The target is ExsA, the exoenzyme S synthesis regulatory protein from Pseudomonadota, best known as an activator of type III secretion genes in Pseudomonas aeruginosa. The sequence used here may be only one domain of it.

Target sequence: MMLVQALRLHLREGTPTRVGWLAALANGQMSRALAAIHADPARRWALQDLAATAGMSRSTFALRFRETVGETPMDYIARWRMLLAADRLSNTDEPLTAIALSLGYESESAFSTAFKRVIGCSPREHCRRMGTAASDARSVRAAVRADPRG

The binder is a 92-residue helical miniprotein.

Starting design: SDDEKALIRAIAKDILGIALRMLKRWARSGKDSKKDQERIEAVAEAAQRILDDPDPSIEGVLRALEKAAEAFPDDLGYLIRHIFDLLKRLAQ

A model of the two together, with the target as the first chain:
Amino acid sequence: MMLVQALRLHLREGTPTRVGWLAALANGQMSRALAAIHADPARRWALQDLAATAGMSRSTFALRFRETVGETPMDYIARWRMLLAADRLSNTDEPLTAIALSLGYESESAFSTAFKRVIGCSPREHCRRMGTAASDARSVRAAVRADPRG
Amino acid sequence: SDDEKALIRAIAKDILGIALRMLKRWARSGKDSKKDQERIEAVAEAAQRILDDPDPSIEGVLRALEKAAEAFPDDLGYLIRHIFDLLKRLAQ
Repeated sequence: MMLVQALRLHLREGTPTRVGWLAALANGQMSRALAAIHADPARRWALQDLAATAGMSRSTFALRFRETVGETPMDYIARWRMLLAADRLSNTDEPLTAIALSLGYESESAFSTAFKRVIGCSPREHCRRMGTAASDARSVRAAVRADPRG
Repeated sequence: SDDEKALIRAIAKDILGIALRMLKRWARSGKDSKKDQERIEAVAEAAQRILDDPDPSIEGVLRALEKAAEAFPDDLGYLIRHIFDLLKRLAQ
């Protein structure tokens, strides 16, 4: 009952405030690491940070995460970041630079490279497929000028 | 444990909401065939019903997420499917 009420409150506010209700649900060692990743995808997570969050040694955490999840924590974080990015590109007019910085990328160029690797198409192509106004040249031009690095 | 399953369910619902928003946007784009548009709309409606349920089963949420992944283009569908597979494994 209470967990459902907390989730409904977060959804009704329209804010992606994940920290409070995810933290309230995280009770196990691996659960705490997973909740932390989902709540703060922009943080520069190191393996030791996630291990500490889970209450494990670094080597035990790396082994357990790979055994349980099937990939490294860094790869999982990248996938989560790119799903969030795809959502924002589809449903907002935010410039690519703003999305990149908010997800922990140092440049739009780095973000676009990661996006293409994970999603399979460039952010611009994604916007075109979704029929968003963000297929506009302004967002793409601003992003290119902000970071020439690829 | 029950707490771990509740966490996975909450994460899966969050991802399903993301997928639903993108499905609705994609359906509005009009770029797919009529048959594909009908399929996408049915998947979106089913996802909305799960999200509107105050106490859905984890299996119901994961099944809706799987169907949403199948409705998307290959690349985005692959990403959502991959996350679904990980969440399903973690829910054991």

Every structure and every binding effect described here is computed; nothing has been measured.

In the starting model, two binder helices, the first and the last, do most of the work. Helix 1 lays a greasy strip along the target: Leu7 lies against the target's Leu25 and Ala35, Ile11 against Leu34 and His38, and Ile15 and Ile18 against Trp80 and Leu83. Charges flank the strip, with binder Asp14 pairing with target Arg18 and binder Arg21 with target Asp87. Near the end of the helix, Arg25 and Trp26 reach the target's Met130. On helix 4, His82 hydrogen-bonds to the target's Glu71 and Arg79, Leu86 nestles against Val69 and Tyr76, and Arg89 and Leu90 cover the stretch around Thr68 and Val69.

Each step below tries one or two swaps on the best design so far, the current lead.

### Step 1: Arg25Lys

The swap is Arg25Lys, near the end of binder helix 1. Its predicted effect is neutral, so the current lead stays as it is. Arg25 lies along the target's Ser90, Met130 and Thr132, and its side chain hydrogen-bonds to the backbone of Gly131. Lys25 keeps only light contact with the same patch and loses that hydrogen bond. The preserved positive charge may be why so little changes overall.

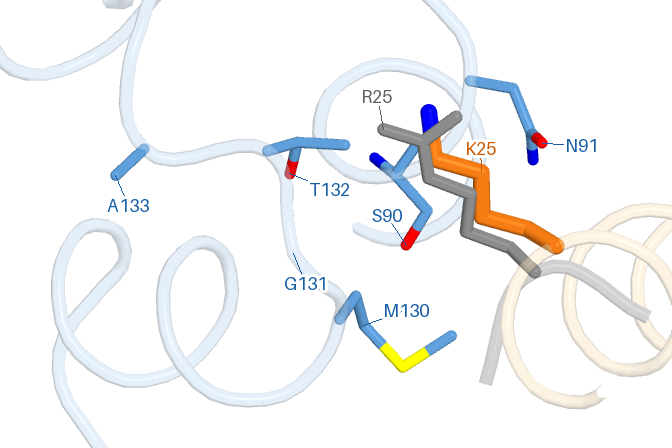
Arg25Lys in close-up, with the old side chain in gray, the new one in orange and target residues Ser90, Asn91, Met130, Gly131, Thr132 and Ala133 in blue. Only one of the repeated predictions is pictured each time, with dashes for its possible hydrogen bonds; only those that persist from model to model count as bonds in the text.

### Step 2: Ile11Val

The swap is Ile11Val, in the middle of the greasy strip on helix 1. It is predicted to impair binding, and the current lead is kept. Ile11 touches both Leu34 and His38 of the target, whereas Val11 holds on to His38 alone. Val is one carbon shorter than Ile, so the likely cost is lost hydrophobic contact with Leu34.

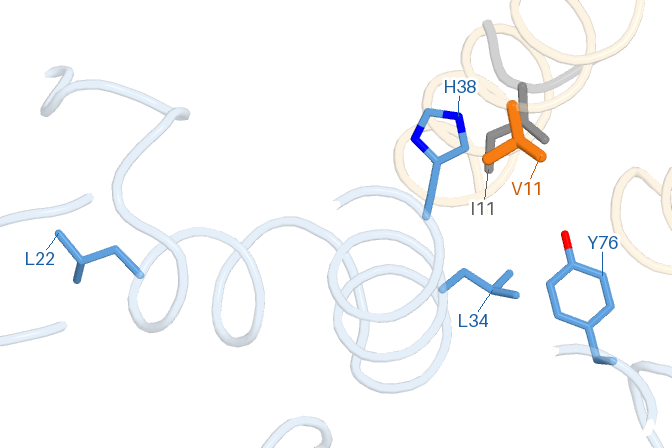
Ile11Val in close-up, with target residues Leu22, Leu34, His38 and Tyr76.

### Step 3: Arg89Lys

The swap is Arg89Lys, toward the end of helix 4. The predicted effect is positive, and Lys89 is carried forward in a new current lead. The Arg89 side chain hydrogen-bonds to the backbone of the target's Val69; that of Lys89 bonds to the backbone of Glu67 instead. Lys is still positively charged, and being closer to the acidic Glu67 may help. Elsewhere, binder Leu76 now rests against target His126, while Ile11 loses its contact with Leu34.

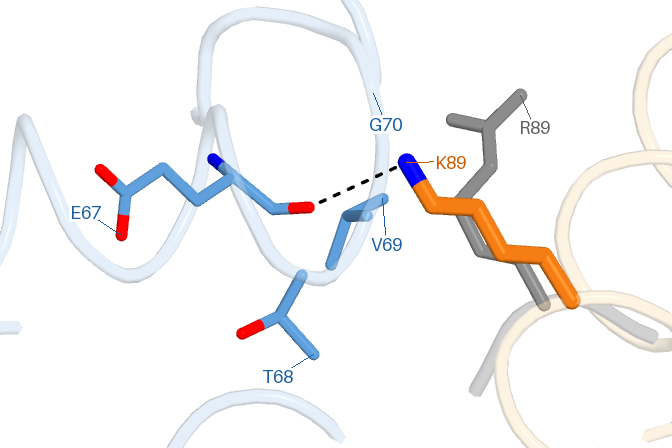
Arg89Lys in close-up, with target residues Glu67, Thr68, Val69 and Gly70.

### Step 4: Ile11Val

The swap is Ile11Val again, now on a lead that carries Lys89. This time the predicted effect is strongly negative, and Ile11 stays. In this lead Ile11 already touches only the target's His38, and Val11 touches it too. The smaller hydrophobic side chain could account for some loss, but the contacts do not explain one this large.

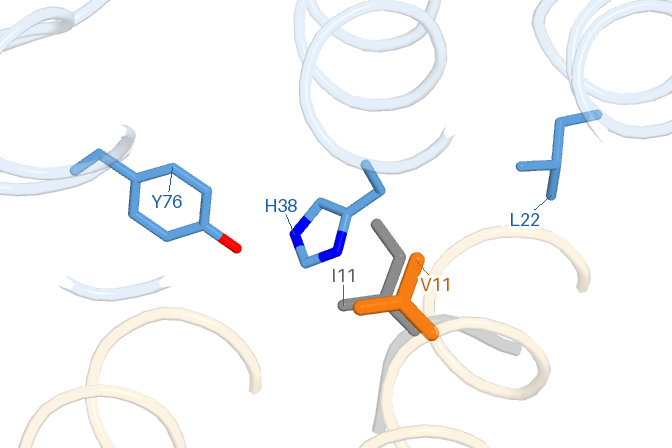
Ile11Val on the lead carrying Lys89, with target residues Leu22, His38 and Tyr76.

### Step 5: Arg21Lys and Asp75Leu

Two swaps come together: Arg21Lys on helix 1 and Asp75Leu at the start of helix 4. The pair is predicted to impair binding severely, and neither is kept. Lys21 preserves the salt bridge to the target's Asp87 and adds contact with Asn91. Asp75, which had rested against Ile119 and Gly120 and formed a salt bridge with Arg129, becomes a Leu with no lasting hold on the target, and the whole binder settles differently. Losing the negative charge facing Arg129 is a plausible part of the problem, though the swaps were not tested apart.

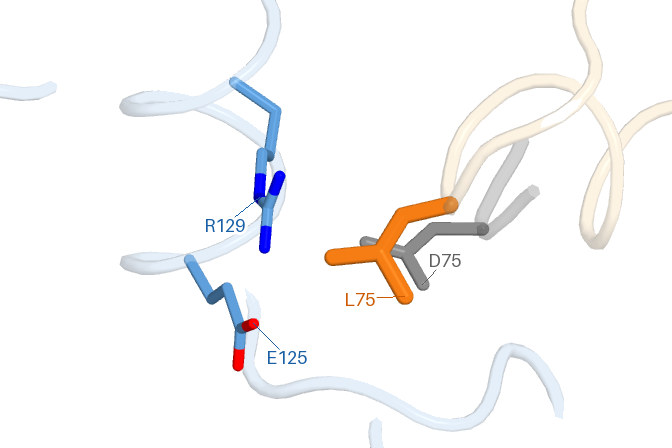
Asp75Leu in close-up, the old binder laid onto the new pose, with target residues Glu125 and Arg129.

### Step 6: Leu76Lys

The swap is Leu76Lys, one position further along helix 4. Its predicted effect is strongly negative, and Leu76 remains. Leu76 sits against the target's His126; Lys76 gives that up and only grazes Arg129. The binder also moves in the model, losing the salt bridge between its Asp75 and target Arg129. Putting a positive charge near Arg129, which is positive as well, probably works against this swap.

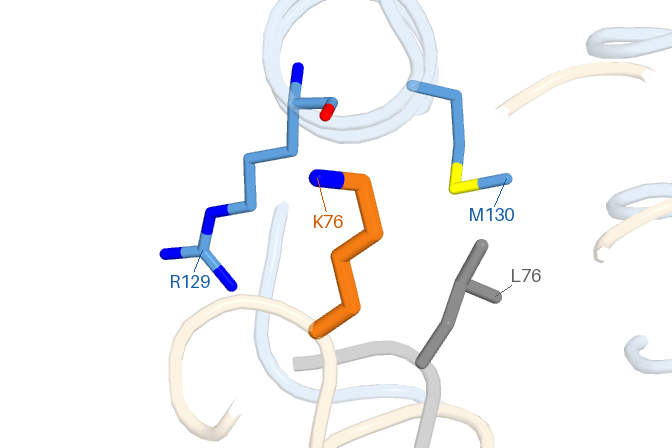
Leu76Lys in close-up, the old binder laid onto the new pose, with target residues Arg129 and Met130.

### Step 7: Ser29Asn and Ile80Met

The swaps are Ser29Asn, near the end of helix 1, and Ile80Met, on helix 4. Together they are predicted to impair binding, so the current lead is unchanged. On paper Asn29 does more than Ser29: its side chain hydrogen-bonds to the backbone of the target's Arg129 and Met130 and leans on Gly131, where Ser29 made only faint contact. Position 80 grazes Leu83 before and after. The contacts do not explain the loss, and the two swaps cannot be separated.

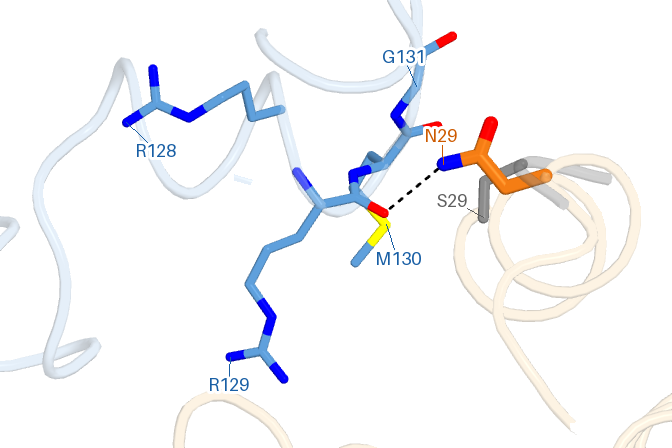
Ser29Asn in close-up, with target residues Arg128, Arg129, Met130 and Gly131.

### Step 8: Arg21His and Asp75Ser

Positions 21 and 75 change together once more, now as Arg21His and Asp75Ser. The predicted effect is strongly negative, and both original residues stay. Arg21 had its salt bridge with the target's Asp87, and Asp75 had one with Arg129. The model cannot place this variant reliably, so there are no new contacts to read. Ser, like Leu, carries no charge to offer Arg129, and His is a weaker stand-in for Arg's firm positive charge; either could matter.

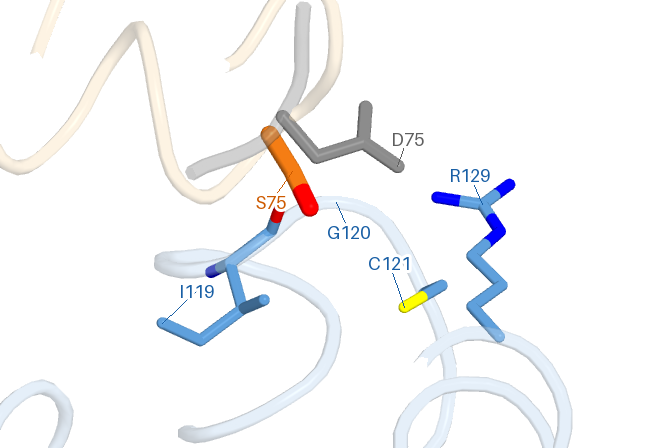
Asp75Ser in close-up, the variant laid onto the earlier design's pose, with target residues Ile119, Gly120, Cys121 and Arg129.

### Step 9: Glu4Asp and Leu86Gln

The swaps are Glu4Asp, at the start of helix 1, and Leu86Gln, on helix 4. The pair is predicted to improve binding, and both join the current lead. Glu4 hardly meets the target, while the Asp4 side chain hydrogen-bonds to Ser31 and to the backbone of Asn27 and Gly28. Leu86 had lain against Val69, Glu71 and Tyr76; Gln86 keeps Tyr76 and hydrogen-bonds to Glu71. A polar side chain plausibly suits Glu71 better than a greasy one, but the credit cannot be divided. The gain comes even though the salt bridge from Asp75 to Arg129 and the contact from Leu76 to His126 both drop out.

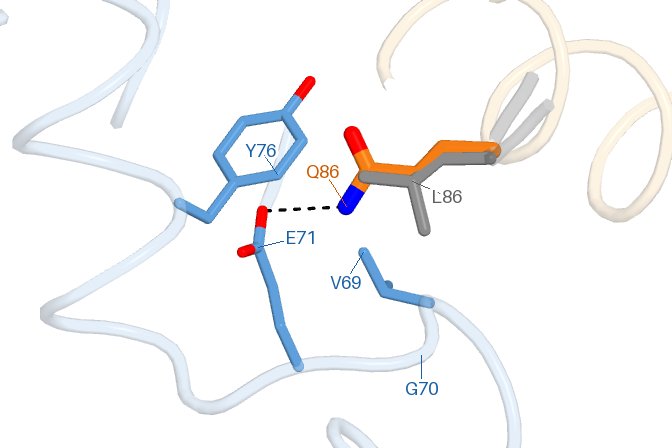
Leu86Gln in close-up, with target residues Val69, Gly70, Glu71 and Tyr76.

### Step 10: Ile8Met

The swap is Ile8Met, on helix 1. It is predicted to impair binding by a wide margin, so Ile8 stays. Ile8 only skims the target's Leu34, and Met8 makes no lasting contact at all. So small a change at the interface does not explain so large a loss.

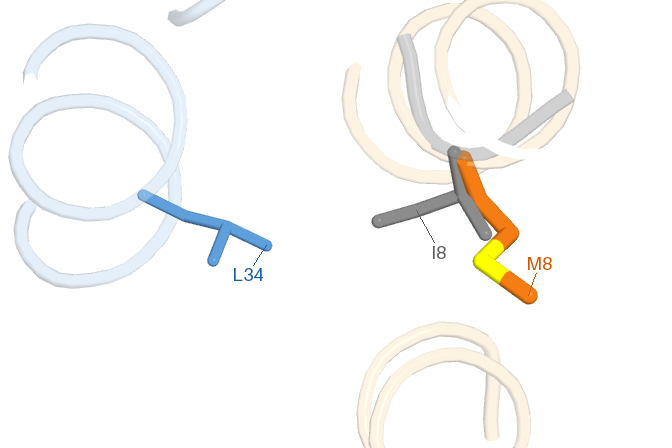
Ile8Met in close-up, with target residue Leu34.

### Step 11: Met22Gln and Pro73Tyr

The swaps are Met22Gln, on helix 1, and Pro73Tyr, in the loop before helix 4. Together they have a strongly negative predicted effect, and neither is carried forward. Met22 rests against the target's Ala86 and Asp87. Gln22 hydrogen-bonds to Ser90 and to the backbone of Ala86, and also touches Met130. Position 73 has no lasting target contact either way. Exchanging a greasy side chain for a polar one may cost more than the hydrogen bonds return, but the pair leaves that unproven.

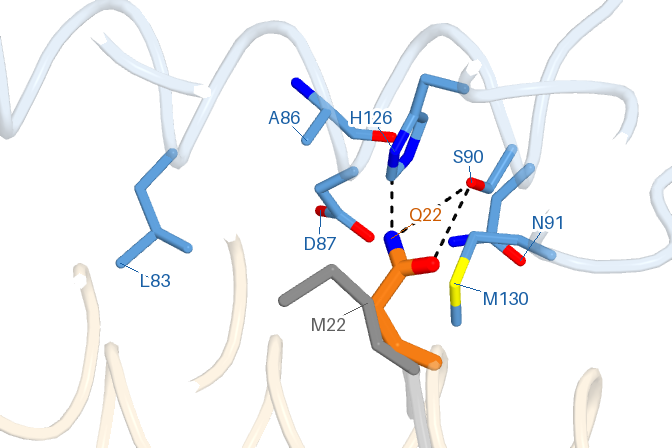
Met22Gln in close-up, with target residues Leu83, Ala86, Asp87, Ser90, Asn91, His126 and Met130.

### Step 12: Ile18Arg

The swap is Ile18Arg, on the greasy strip of helix 1. The predicted effect is strongly negative, and Ile18 is retained. Ile18 lies against the target's Trp80, Leu83 and Asp87. Arg18 gains a salt bridge with Asp87 and touches Leu84, but loses Trp80 and Leu83. The likeliest reading is that one more charge pair does not repay the lost hydrophobic contact.

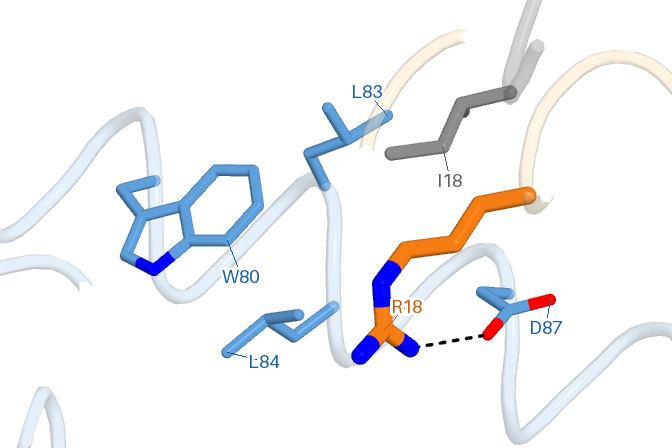
Ile18Arg in close-up, with target residues Trp80, Leu83, Leu84 and Asp87.

### Step 13: Ile83Ala

The swap is Ile83Ala, on helix 4. It is predicted to improve binding, and Ala83 enters the current lead. Ile83 merely grazes the target's Leu83, and Ala83 does not hold it at all, so little is given up here. Meanwhile binder Met22 gains contact with Met130, and binder Leu79 with Leu83. The smaller side chain may let its neighbors settle better.

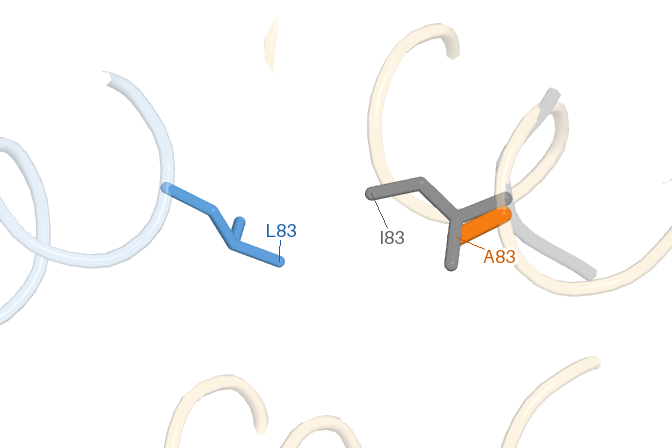
Ile83Ala in close-up, with target residue Leu83.

### Step 14: Ile11Arg and Leu90Phe

The swaps are Ile11Arg, on helix 1, and Leu90Phe, near the end of helix 4. This pair is predicted to impair binding severely, and the current lead holds. Ile11 had rested against the target's His38 and Leu90 against Thr68. The model gives no dependable placement for the variant, so its contacts cannot be compared. A charged Arg in a hydrophobic strip is a likely liability, but Phe90 may contribute too.

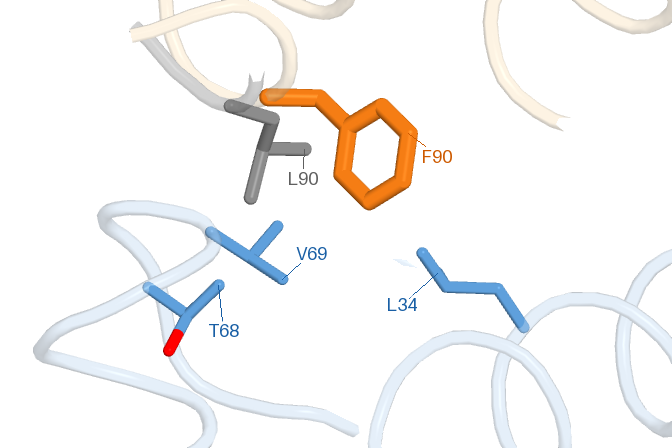
Leu90Phe in close-up, with target residues Leu34, Thr68 and Val69.

### Step 15: Ile11Val

The swap is Ile11Val, now tried on the lead with Ala83. Again the predicted effect is strongly negative, and Ile11 stays. Ile11 touches the target's His38; with Val11 the model no longer places the binder dependably. The lost carbon fits the direction of the result, though not obviously its size.

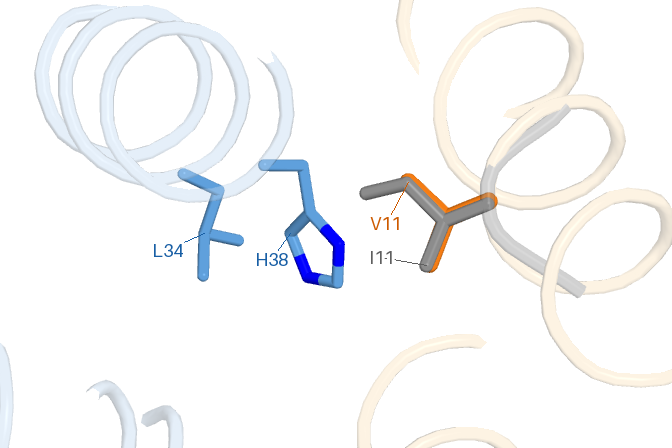
Ile11Val in close-up, the variant laid onto the earlier design's pose, with target residues Leu34 and His38.

### Step 16: Ile8Phe

The swap is Ile8Phe, on helix 1. It is predicted to impair binding strongly, and Ile8 is kept. Where Ile8 skims Leu34, Phe8 lies against the target's Leu11, and the binder shifts. Its Ile18 loses Trp80 and its Leu79 loses Leu83. Phe is much bulkier than Ile, so crowding is a reasonable guess.

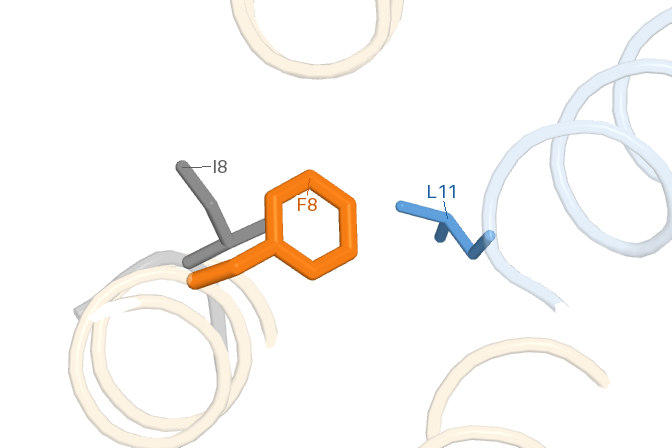
Ile8Phe in close-up, the old binder laid onto the new pose, with target residue Leu11.

### The final design

The best design is the lead from step 13, which carries Glu4Asp, Ile83Ala, Leu86Gln and Arg89Lys. Its predicted improvement over the starting design is large.

Final design: SDDDKALIRAIAKDILGIALRMLKRWARSGKDSKKDQERIEAVAEAAQRILDDPDPSIEGVLRALEKAAEAFPDDLGYLIRHAFDQLKKLAQ

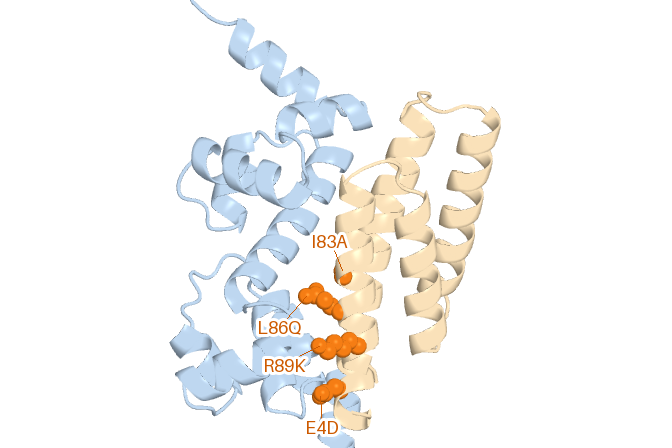
The whole final complex, with the target in pale blue, the binder in pale orange and the side chains that differ from the start as orange spheres.

### What this target wants from a binder

The predictions favor a hydrophobic strip on helix 1 facing the target's Trp80, Leu83 and His38. Ile11 is the clearest case: Val is worse on three different leads, and Arg fails too, though alongside Leu90Phe. Ile18 should stay greasy, since even an Arg that pairs with Asp87 loses out. Ile8 tolerates neither Met nor Phe, despite its slight target contact.

On helix 4, Leu76 suits the area near His126, and a Lys there is best avoided. Lys is favored over Arg at position 89, and a small Ala over Ile at 83. Asp4 and Gln86 are favored as a pair, bringing hydrogen bonds to Ser31 and Glu71.

Charge needs more caution. Keeping Arg21 opposite Asp87 and Asp75 near Arg129 looks sensible, but those positions only ever changed together. Met22 likewise looks worth keeping, though Gln was tried there only with Pro73Tyr. Position 25 accepts Arg or Lys about equally. Finally, added hydrogen bonds are no guarantee: Asn29 and Gln22 both gain them, in pairs predicted to bind worse.